Antibody Fv variants against a toxin

The surface this antibody covers is a patch of strands on a target known here simply as Toxin, bordered by loops and short stretches of helix. It offers hydrophobic side chains, several histidines and charges of both signs.

The target sequence is: MKVHPSALKHGVSQEDAAQAADWPQWIEPLDDEDDWPHRQLRLGFDTNARLLETVVLVFESGAELVIHAMPARKQFWELLP

The starting Fv is: VH: QVQLQESGPGLVKPSETLSLTCTVSGFSVSRYNGHWVRQAPGKGLEWLGVIDTPEIIDYNTPFTSRLTISVDTSKNQFSLKLSSVTAADTAVYYCAREDYITLGHWGQGTLVTVSS VL: EIVLTQSPDFQSVTPKEKVTITCRASQSVEDYLHWYQQKPDQSPKLLIKHASTLQSGIPSRFSGSGSGTDFTLTINSLEAEDAATYYCQQGDSLLWTFGQGTKLEIK

A model of the two together, with the target as the first chain:
């Protein structure tokens, strides 16, 4: 999982952002349009079992890029089983 | 129908604070990064800064002491304040939404003139 | 700061010709380089994203190429409405920068 520098602003390491995005517990599409790339909100755990929210670009080729990562906001905890 | 619209005074006196608001529709400011870009008459584009959710802000280096960007999620707006303005701050000011690490949606721009 | 240097600054061009504009970054930006078109008294308009991906609604005569430090915008058969100023932009999350611009005029 490739991680863009913009994803590192919130104190989440590149390793933790990549792990949370590669192994999501929840995926929600964010796009309102048909254009590529598509944006997804993903909820997954970092290497310390902390829940992260990430935003991932998914390109037409299937390549993926994390552009946002932070500790998951409280409103997203309810999406998990 | 993503739309952004800048508003604020078109004339500001030197040493005062320039204040602009970007009102958006068709998306939530809580889900997308908001940017400010300006363009002096006859000059190129100059990136000013971005506000990320939840309100992590990055400013272009020359503006770190003068520039404030803020967001009001209840009004679906983000704002810019630039203090201690001079004639060099005369420009068209644009707000823009970040898509895909790019600026795919722009406001129409508003000219702000700094003059006595 | 990543400096983007465009070439040329200005070009007078004939319709139907191929036009090439370059952008050189002071350090690698991988493929996070984007191109904008700005016509007089208008907002900038995104043309090319991520070095080579055409934005929806942009004519196919526009294309982009390059990676790392050297990037090219190509207009494959210039039309009169393509007279505009073109900017490259790199999207580092901390400090975004634009090139100085390339103005195209119709000869």
């Amino acid at each position: 999982m490739k991680v863009h520098p913009s994803a590192l602003k919130h104190g989440v390491s590149q390793e933790d952002a990549a792990q949370a995005a590669d192994w999501p517990q929840w995926i929600e599409p964010l796009d309102d349009e048909d254009d590529w790339p598509h944006r997804q909100l993903r909820l997954g755990f970092d290497t310390n079992a902390r829940l992260l929210e990430t935003v991932v670009l998914v390109f037409e080729s299937g390549a993926e890029l994390v552009i946002h990562a932070m500790p998951a906001r409280k409103q997203f905890w309810e999406l998990l089983p | 129908q993503v739309q952004l619209q800048e508003s604020g005074p078109g004339l500001v006196k030197p040493s005062e604070t320039l204040s602009l608001t970007c009102t958006v529709s068709g998306f939530s400011v809580s889900r997308y990064n908001g940017h400010w870009v300006r363009q002096a008459p006859g000059k190129g584009l100059e990136w000013l800064g971005v506000i990320d959710t939840p309100e992590i802000i990055d400013y272009n280096t020359p503006f770190t002491s003068r520039l404030t960007i803020s967001v009001d999620t209840s009004k679906n707006q983000f704002s810019l304040k630039l203090s201690s303005v001079t004639a060099a701050d005369t420009a068209v000011y644009y707000c823009a939404r970040e898509d895909y690490i790019t600026l795919g949606h722009w406001g129409q721009g508003t000219l702000v003139t700094v003059s006595s | 700061e990543i400096v983007l240097t465009q070439s040329p600054d200005f070009q007078s061009v004939t319709p139907k010709e191929k036009v090439t504009i370059t952008c050189r970054a002071s350090q690698s930006v991988e493929d996070y380089l984007h191109w904008y078109q700005q016509k007089p008294d208008q907002s900038p308009k995104l043309l090319i994203k991520h070095a080579s991906t055409l934005q929806s609604g942009i004519p196919s005569r526009f294309s982009g190429s390059g990676s790392g430090t050297d990037f090219t915008l190509t207009i494959n058969s210039l039309e009169a409405e393509d007279a505009a100023t073109y900017y490259c932009q790199q999207g580092d999350s901390l400090l975004w920068t634009f090139g100085q611009g390339t103005k195209l005029e119709i000869k």

Every structure and every change in binding we discuss is computed, and none is measured. Numbering is sequential along each chain. Binder residues carry the label VH or VL, and unlabelled residues belong to the target.

At the start, VH Y100 in CDR-H3 rests against target P37, R39 and L57, and VH I101 against H4 and I67. CDR-H2 meets K9, H10 and M70, while the light chain reaches K2 and H4 with some loops and D35 and F59 with another. Each trial mutates the best design so far, which we call the parent sequence, and is compared with it. Mutations carry forward only when the variant ranks better.

1. We begin with VH I56F/Y100V/I101F, which ranks worse. In the parent sequence these positions cover H10 and the hydrophobic surface around L57 and I67. The variant cannot be placed reliably on the target, so we have no new contacts to read and cannot tell which mutation is responsible.

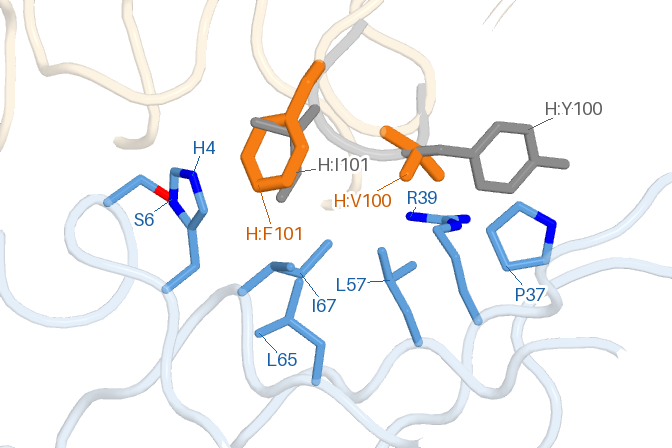
VH Y100V/I101F near target H4, P37, R39, L57 and I67, with old side chains gray, new ones orange and target residues blue. The close-ups each come from a single predicted structure, whose polar contacts are dashed; a bond that most other predictions lack is treated as absent in the text.

2. VH G26K/I101Y is predicted to weaken binding greatly. VH G26, in CDR-H1, has no lasting contact with the target, whereas VH I101 lies against H4 and I67. Again the modelled pose is uncertain. An aromatic ring may be too bulky at VH 101, although losing the glycine could also matter.

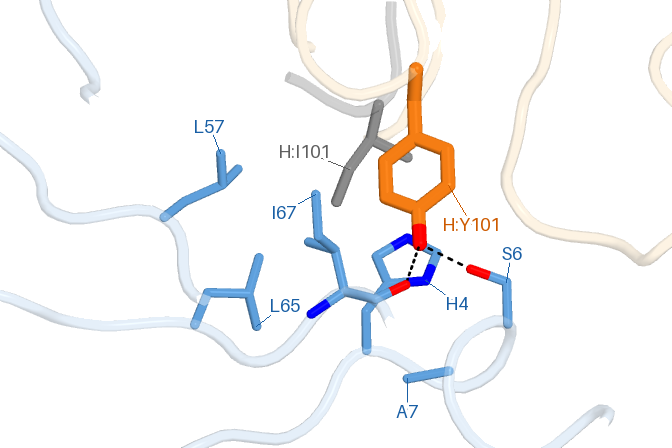
VH I101Y among target H4, L57, L65 and I67.

3. VH I57P/Y100V is predicted to stabilize the complex and becomes the parent sequence. Valine keeps the tyrosine's contacts with P37, R39 and L57, while VH 57 in CDR-H2 has no steady partner before or after. Elsewhere, VL H50 gains P37, and backbone hydrogen bonds join VH R31 to R39 and VL D92 to H4. The smaller side chain may let the Fv settle closer, or proline may stiffen its loop; we cannot separate the two.

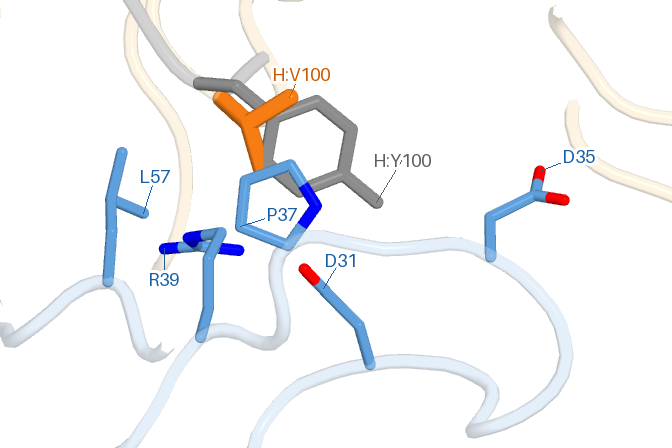
VH Y100V beside target P37, R39 and L57.

4. VL D92Y, in CDR-L3, ranks better and is carried forward. Aspartate and tyrosine make the same backbone hydrogen bond to H4. The gain belongs to this single mutation, which trades a negative charge for a neutral ring, but the contacts do not explain it.

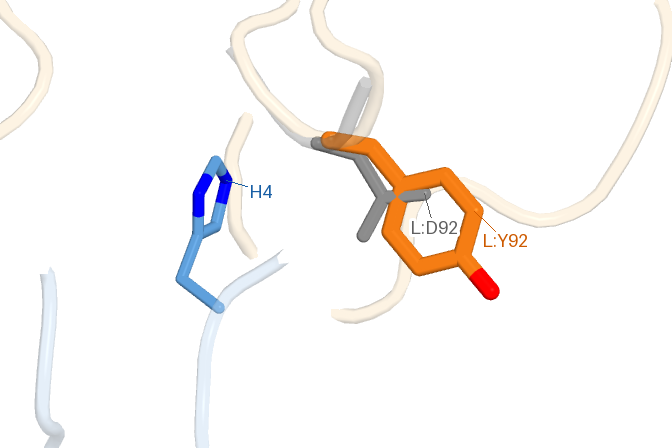
VL D92Y next to target H4.

5. VH R97N with VL S56N is predicted to weaken binding. VH R97, at the base of CDR-H3, forms a salt bridge with E33 that neutral asparagine cannot. In CDR-L2, VL N56 still touches D35 but lacks the serine's backbone hydrogen bond. Either loss could loosen the hold on this acidic loop.

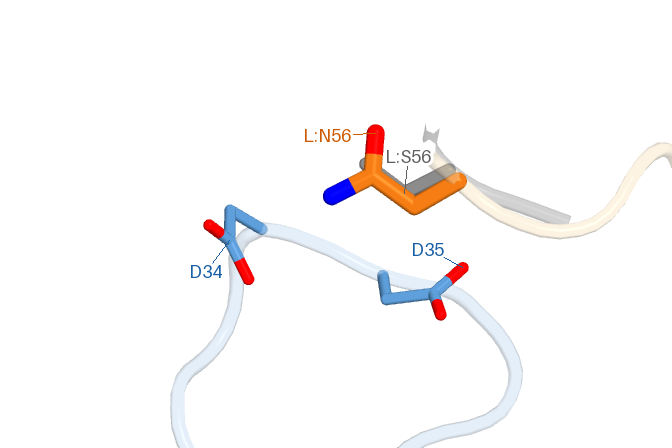
VL S56N beside target D34 and D35.

6. VH P54F, in CDR-H2, ranks far worse. Proline sits against H10, H68 and M70. Phenylalanine keeps these and adds target E53 and R73, while VH N33 gains a hydrogen bond to H68. So a longer set of contacts need not mean a better design. Perhaps the ring crowds the site or strains the loop.

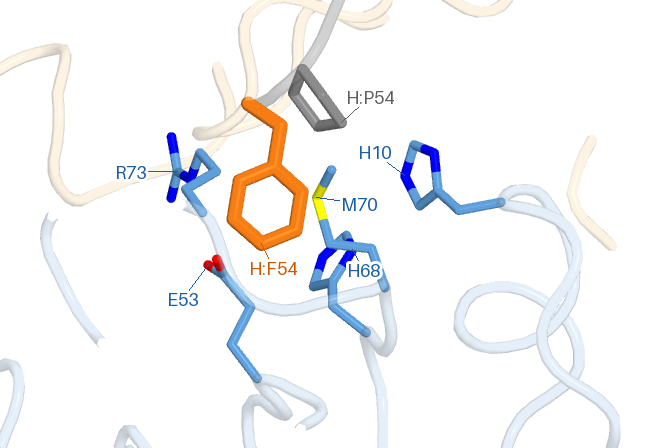
VH P54F among target H10, E53, H68, M70 and R73.

7. VH Y32I/T53E/V100I is predicted to destabilize the complex markedly. VH Y32 in CDR-H1 hydrogen bonds to D31 and the backbone of L30 and leans on R39; isoleucine does none of this. VH E53 gains a salt bridge with R73 and a backbone hydrogen bond to H10, and VH I100 keeps the valine's partners. Meanwhile VH I101 loses L57, and VH R97 comes near the similarly charged R39. The missing tyrosine is a plausible cause among several.

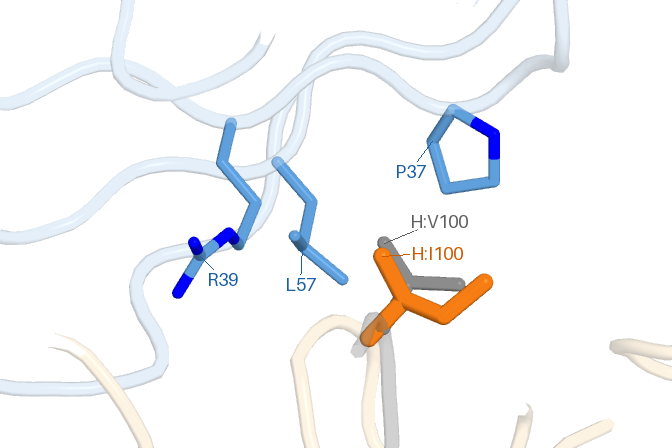
VH V100I against target P37, R39 and L57.

8. VH D52L ranks far worse. This CDR-H2 aspartate forms a salt bridge with K9 and a hydrogen bond to H10. We have no trustworthy pose for the variant, but leucine has roughly the same shape without the carboxylate, which suggests that the polar chemistry is what counts here.

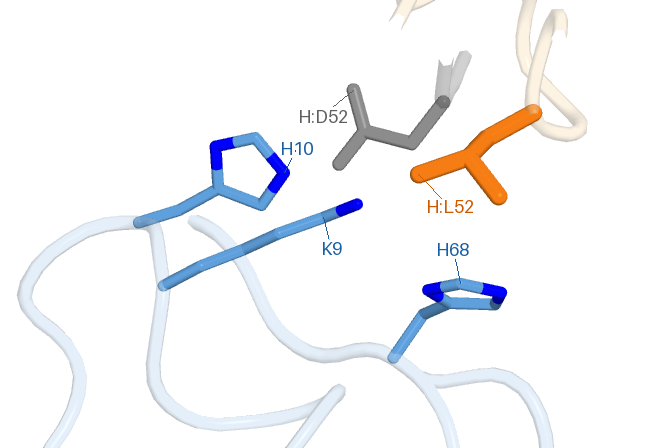
VH D52L near target K9, H10 and H68.

9. VH I56L with VL L94Q is predicted to weaken binding sharply. VH L56 stays on H10 but gives up the isoleucine's packing and backbone hydrogen bond with K9. In CDR-L3, VL L94 covers P5 and S6, whereas glutamine only grazes P5 and K9. Altered branching at one site and added polarity at the other may both spoil the fit.

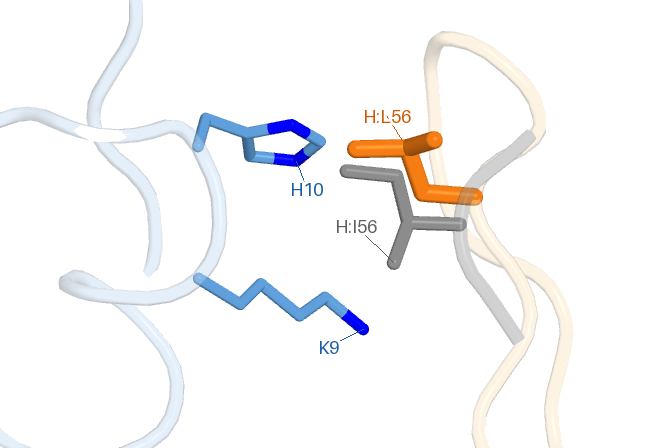
VH I56L beside target K9 and H10.

10. VH I56E with VL G91L/L94W ranks far worse. Despite its complementary charge, glutamate loses K9 and retains only H10. VL L91 preserves the backbone hydrogen bond to H4, but VL W94 merely brushes S6 and K9. VL Y92 picks up P5, while VH I101 loses H4 and VL S56 its backbone bond to D35. Such scattered changes suggest that the added bulk shifts the Fv.

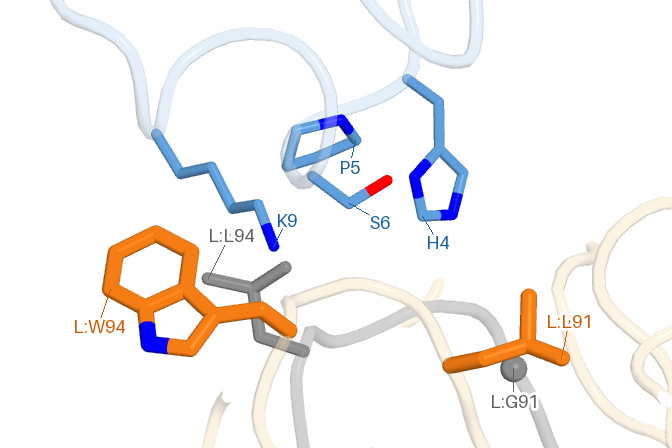
VL G91L/L94W near target H4, P5, S6 and K9.

11. VL T53S, in CDR-L2, is predicted to destabilize the complex. Threonine just reaches W36, and serine makes no steady contact. Only a methyl group separates them, so we might infer that nonpolar surface facing this tryptophan is useful.

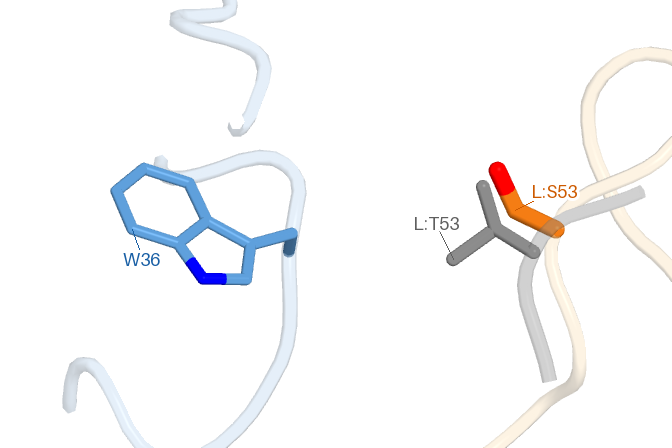
VL T53S next to target W36.

12. VH T53D/I101F ranks far worse. Aspartate turns a glancing contact with R73 into a salt bridge, and VL Y92 gains P5. But phenylalanine, while keeping H4 and I67, loses L57. VH V100 also loses R39, and framework residue VL K49 its bonds to D35 and W36. As in trials 1 and 2, an aromatic at VH 101 accompanies a poorer result, though never as the only mutation.

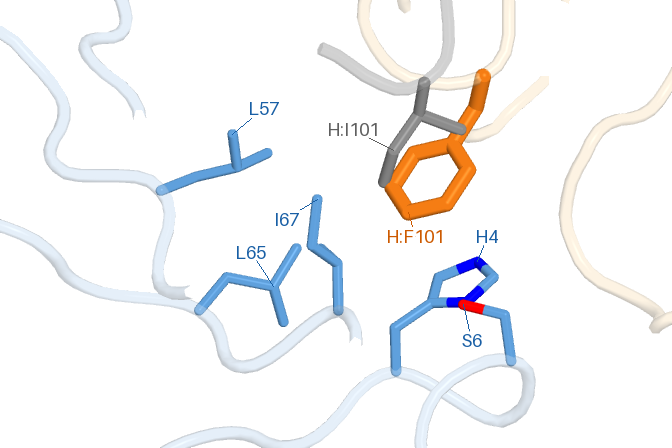
VH I101F among target H4, L57, L65 and I67.

13. VH R97K/I101L with VL T53Y is predicted to strengthen binding, and all three mutations enter the parent sequence. VL Y53 lies against W36 and F59, aromatic surface that threonine scarcely reaches. VH L101 holds H4, L57 and I67 just as isoleucine does. VH K97 gives up the salt bridge to E33 and VH V100 loses R39, but VH D52 adds contacts with K9 and H68, and VH S30 a backbone bond to R73. The tyrosine is an appealing explanation, although it is not tested alone.

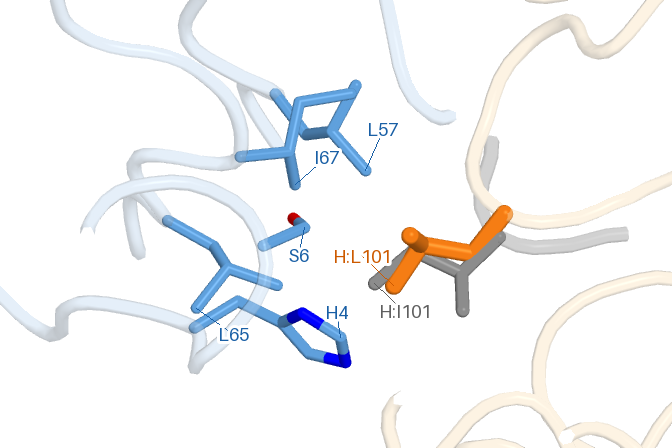
VH I101L among target H4, L57, L65 and I67.

14. VL H50S/Y53K is predicted to destabilize the complex severely. The two original rings together cover W36, P37 and F59. Serine hardly reaches P37 and F59, and lysine trades the tyrosine's packing for a salt bridge with E60. Packing of VL Y32 on H4 and VH D52 on K9 also disappears. A charge pair seems a poor substitute for covering this hydrophobic patch.

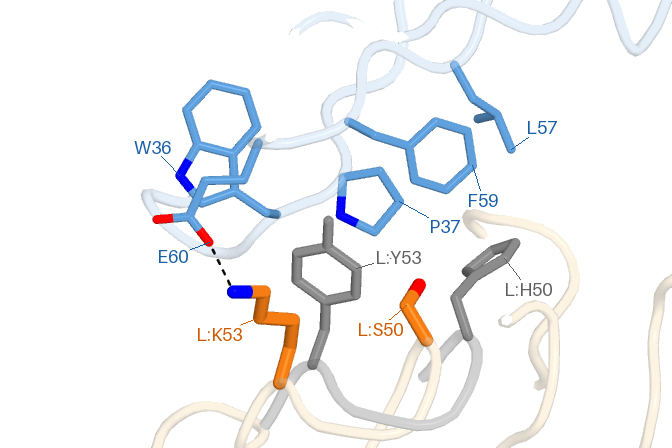
VL H50S/Y53K near target W36, P37, F59 and E60.

15. VH P54F/I56F with VL Y53T ranks far worse. VH F54 leaves H10 and lies against target E53, H68, M70 and R73, VH F56 loses K9, and VL T53 lets go of W36 and F59. Hydrogen bonds from VH S30, VH D52 and VH T53 vanish, although VH Y32 gains one to D31. Both CDR-H2 and CDR-L2 are disturbed, so either could account for the drop.

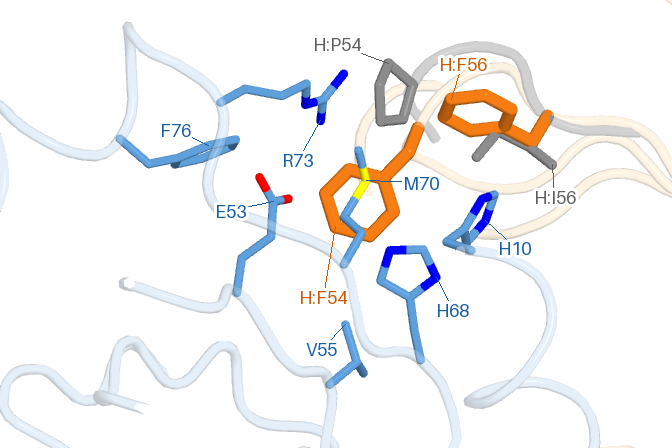
VH P54F/I56F near target H10, H68, M70 and R73, with the old binder laid onto the new pose.

16. VH P54F/D58E is predicted to weaken binding substantially. Here phenylalanine touches H10 and M70, as proline does. VH E58 keeps the aspartate's charge, yet only rests against K9, without the salt bridge. Nearby, VH D52 loses contacts with K9 and H68, and VH T53 moves its hydrogen bonding from H10 to H68 and R73. Since VH P54F is costly alone in trial 6, we cannot say how much the longer acid matters.

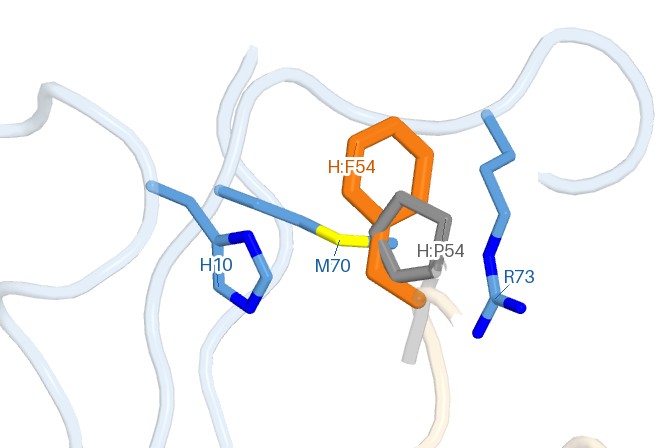
VH P54F beside target H10, M70 and R73.

17. VH P54G with VL Q55K ranks better and becomes the parent sequence. Glycine only skims H10, H68 and M70. Its neighbours rearrange: VH D52 shifts its packing from K9 to H10, and VH T53 takes over the hydrogen bond to H68 while releasing H10. VH Y32 also gains packing on L30. In CDR-L2, lysine replaces a faint contact with D35 by a salt bridge to E33. The new charge pair, a more flexible CDR-H2, or both may be responsible.

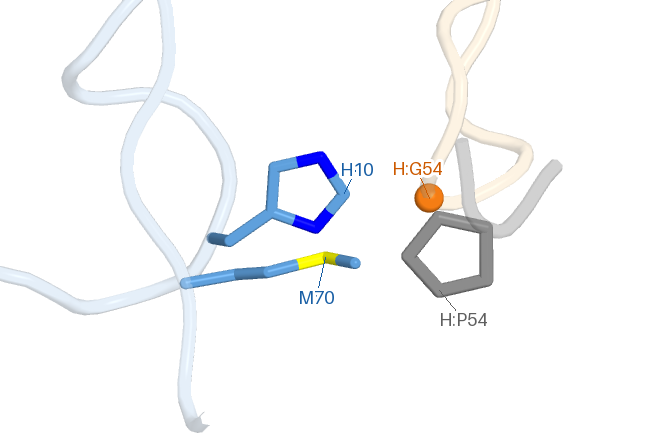
VH P54G beside target H10 and M70.

18. VH G54F/I56F with VL Y53T is predicted to destabilize the complex. VH F54 meets H10, M70 and R73, and VH F56 keeps K9 and H10 but loses the backbone hydrogen bond. VL Y53 spans W36, P37, F59 and E60 and bonds to the E60 backbone, whereas threonine only grazes W36. VL L94 gains P5, but VH R31, VH Y32 and VH D52 lose packing, and VH D99 approaches the likewise acidic D32. The cost may well be shared.

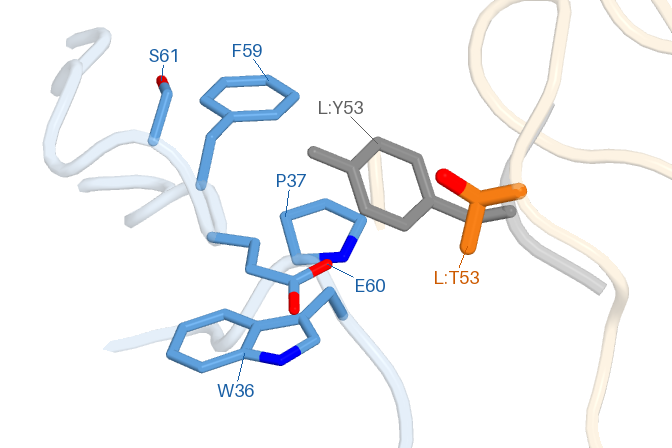
VL Y53T near target W36, P37, F59 and E60.

The best design overall comes from trial 17 and carries VH P54G/I57P/R97K/Y100V/I101L and VL T53Y/Q55K/D92Y. It ranks far better than the start, and its interface is predicted with confidence.

Its sequence is: VH: QVQLQESGPGLVKPSETLSLTCTVSGFSVSRYNGHWVRQAPGKGLEWLGVIDTGEIPDYNTPFTSRLTISVDTSKNQFSLKLSSVTAADTAVYYCAKEDVLTLGHWGQGTLVTVSS VL: EIVLTQSPDFQSVTPKEKVTITCRASQSVEDYLHWYQQKPDQSPKLLIKHASYLKSGIPSRFSGSGSGTDFTLTINSLEAEDAATYYCQQGYSLLWTFGQGTKLEIK

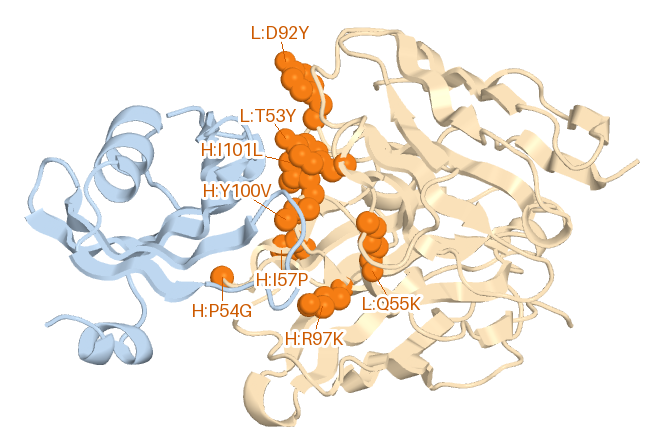
The whole final complex, with the target pale blue, the binder pale orange and side chains that differ from the start as orange spheres.

So what does this target want? On the hydrophobic surface around P37, L57 and I67, the predictions favor modest aliphatic side chains, valine at VH 100 and leucine at VH 101. Over W36, P37 and F59 they favor rings, VL H50 and VL Y53. They also prefer tyrosine to aspartate at VL 92, for reasons the contacts leave open.

Around those patches, the favored design holds K9 and H10 with VH D52, VH I56 and VH D58, assisted by hydrophobic VL L94. VH Y32 meets L30 and R39, while VL K49, VL K55 and VL S56 offer positive charge and hydrogen bonding to the acidic loop bearing E33 and D35.

The clearest things to avoid, from single mutations, are phenylalanine at VH 54, leucine in place of the VH 52 carboxylate, and serine at VL 53. Combined mutations also argue, less directly, against aromatics at VH 101 and against replacing VH Y32, VH I56 or VL L94. In these predictions, a new salt bridge does not rescue a variant that gives up close packing on the hydrophobic patches.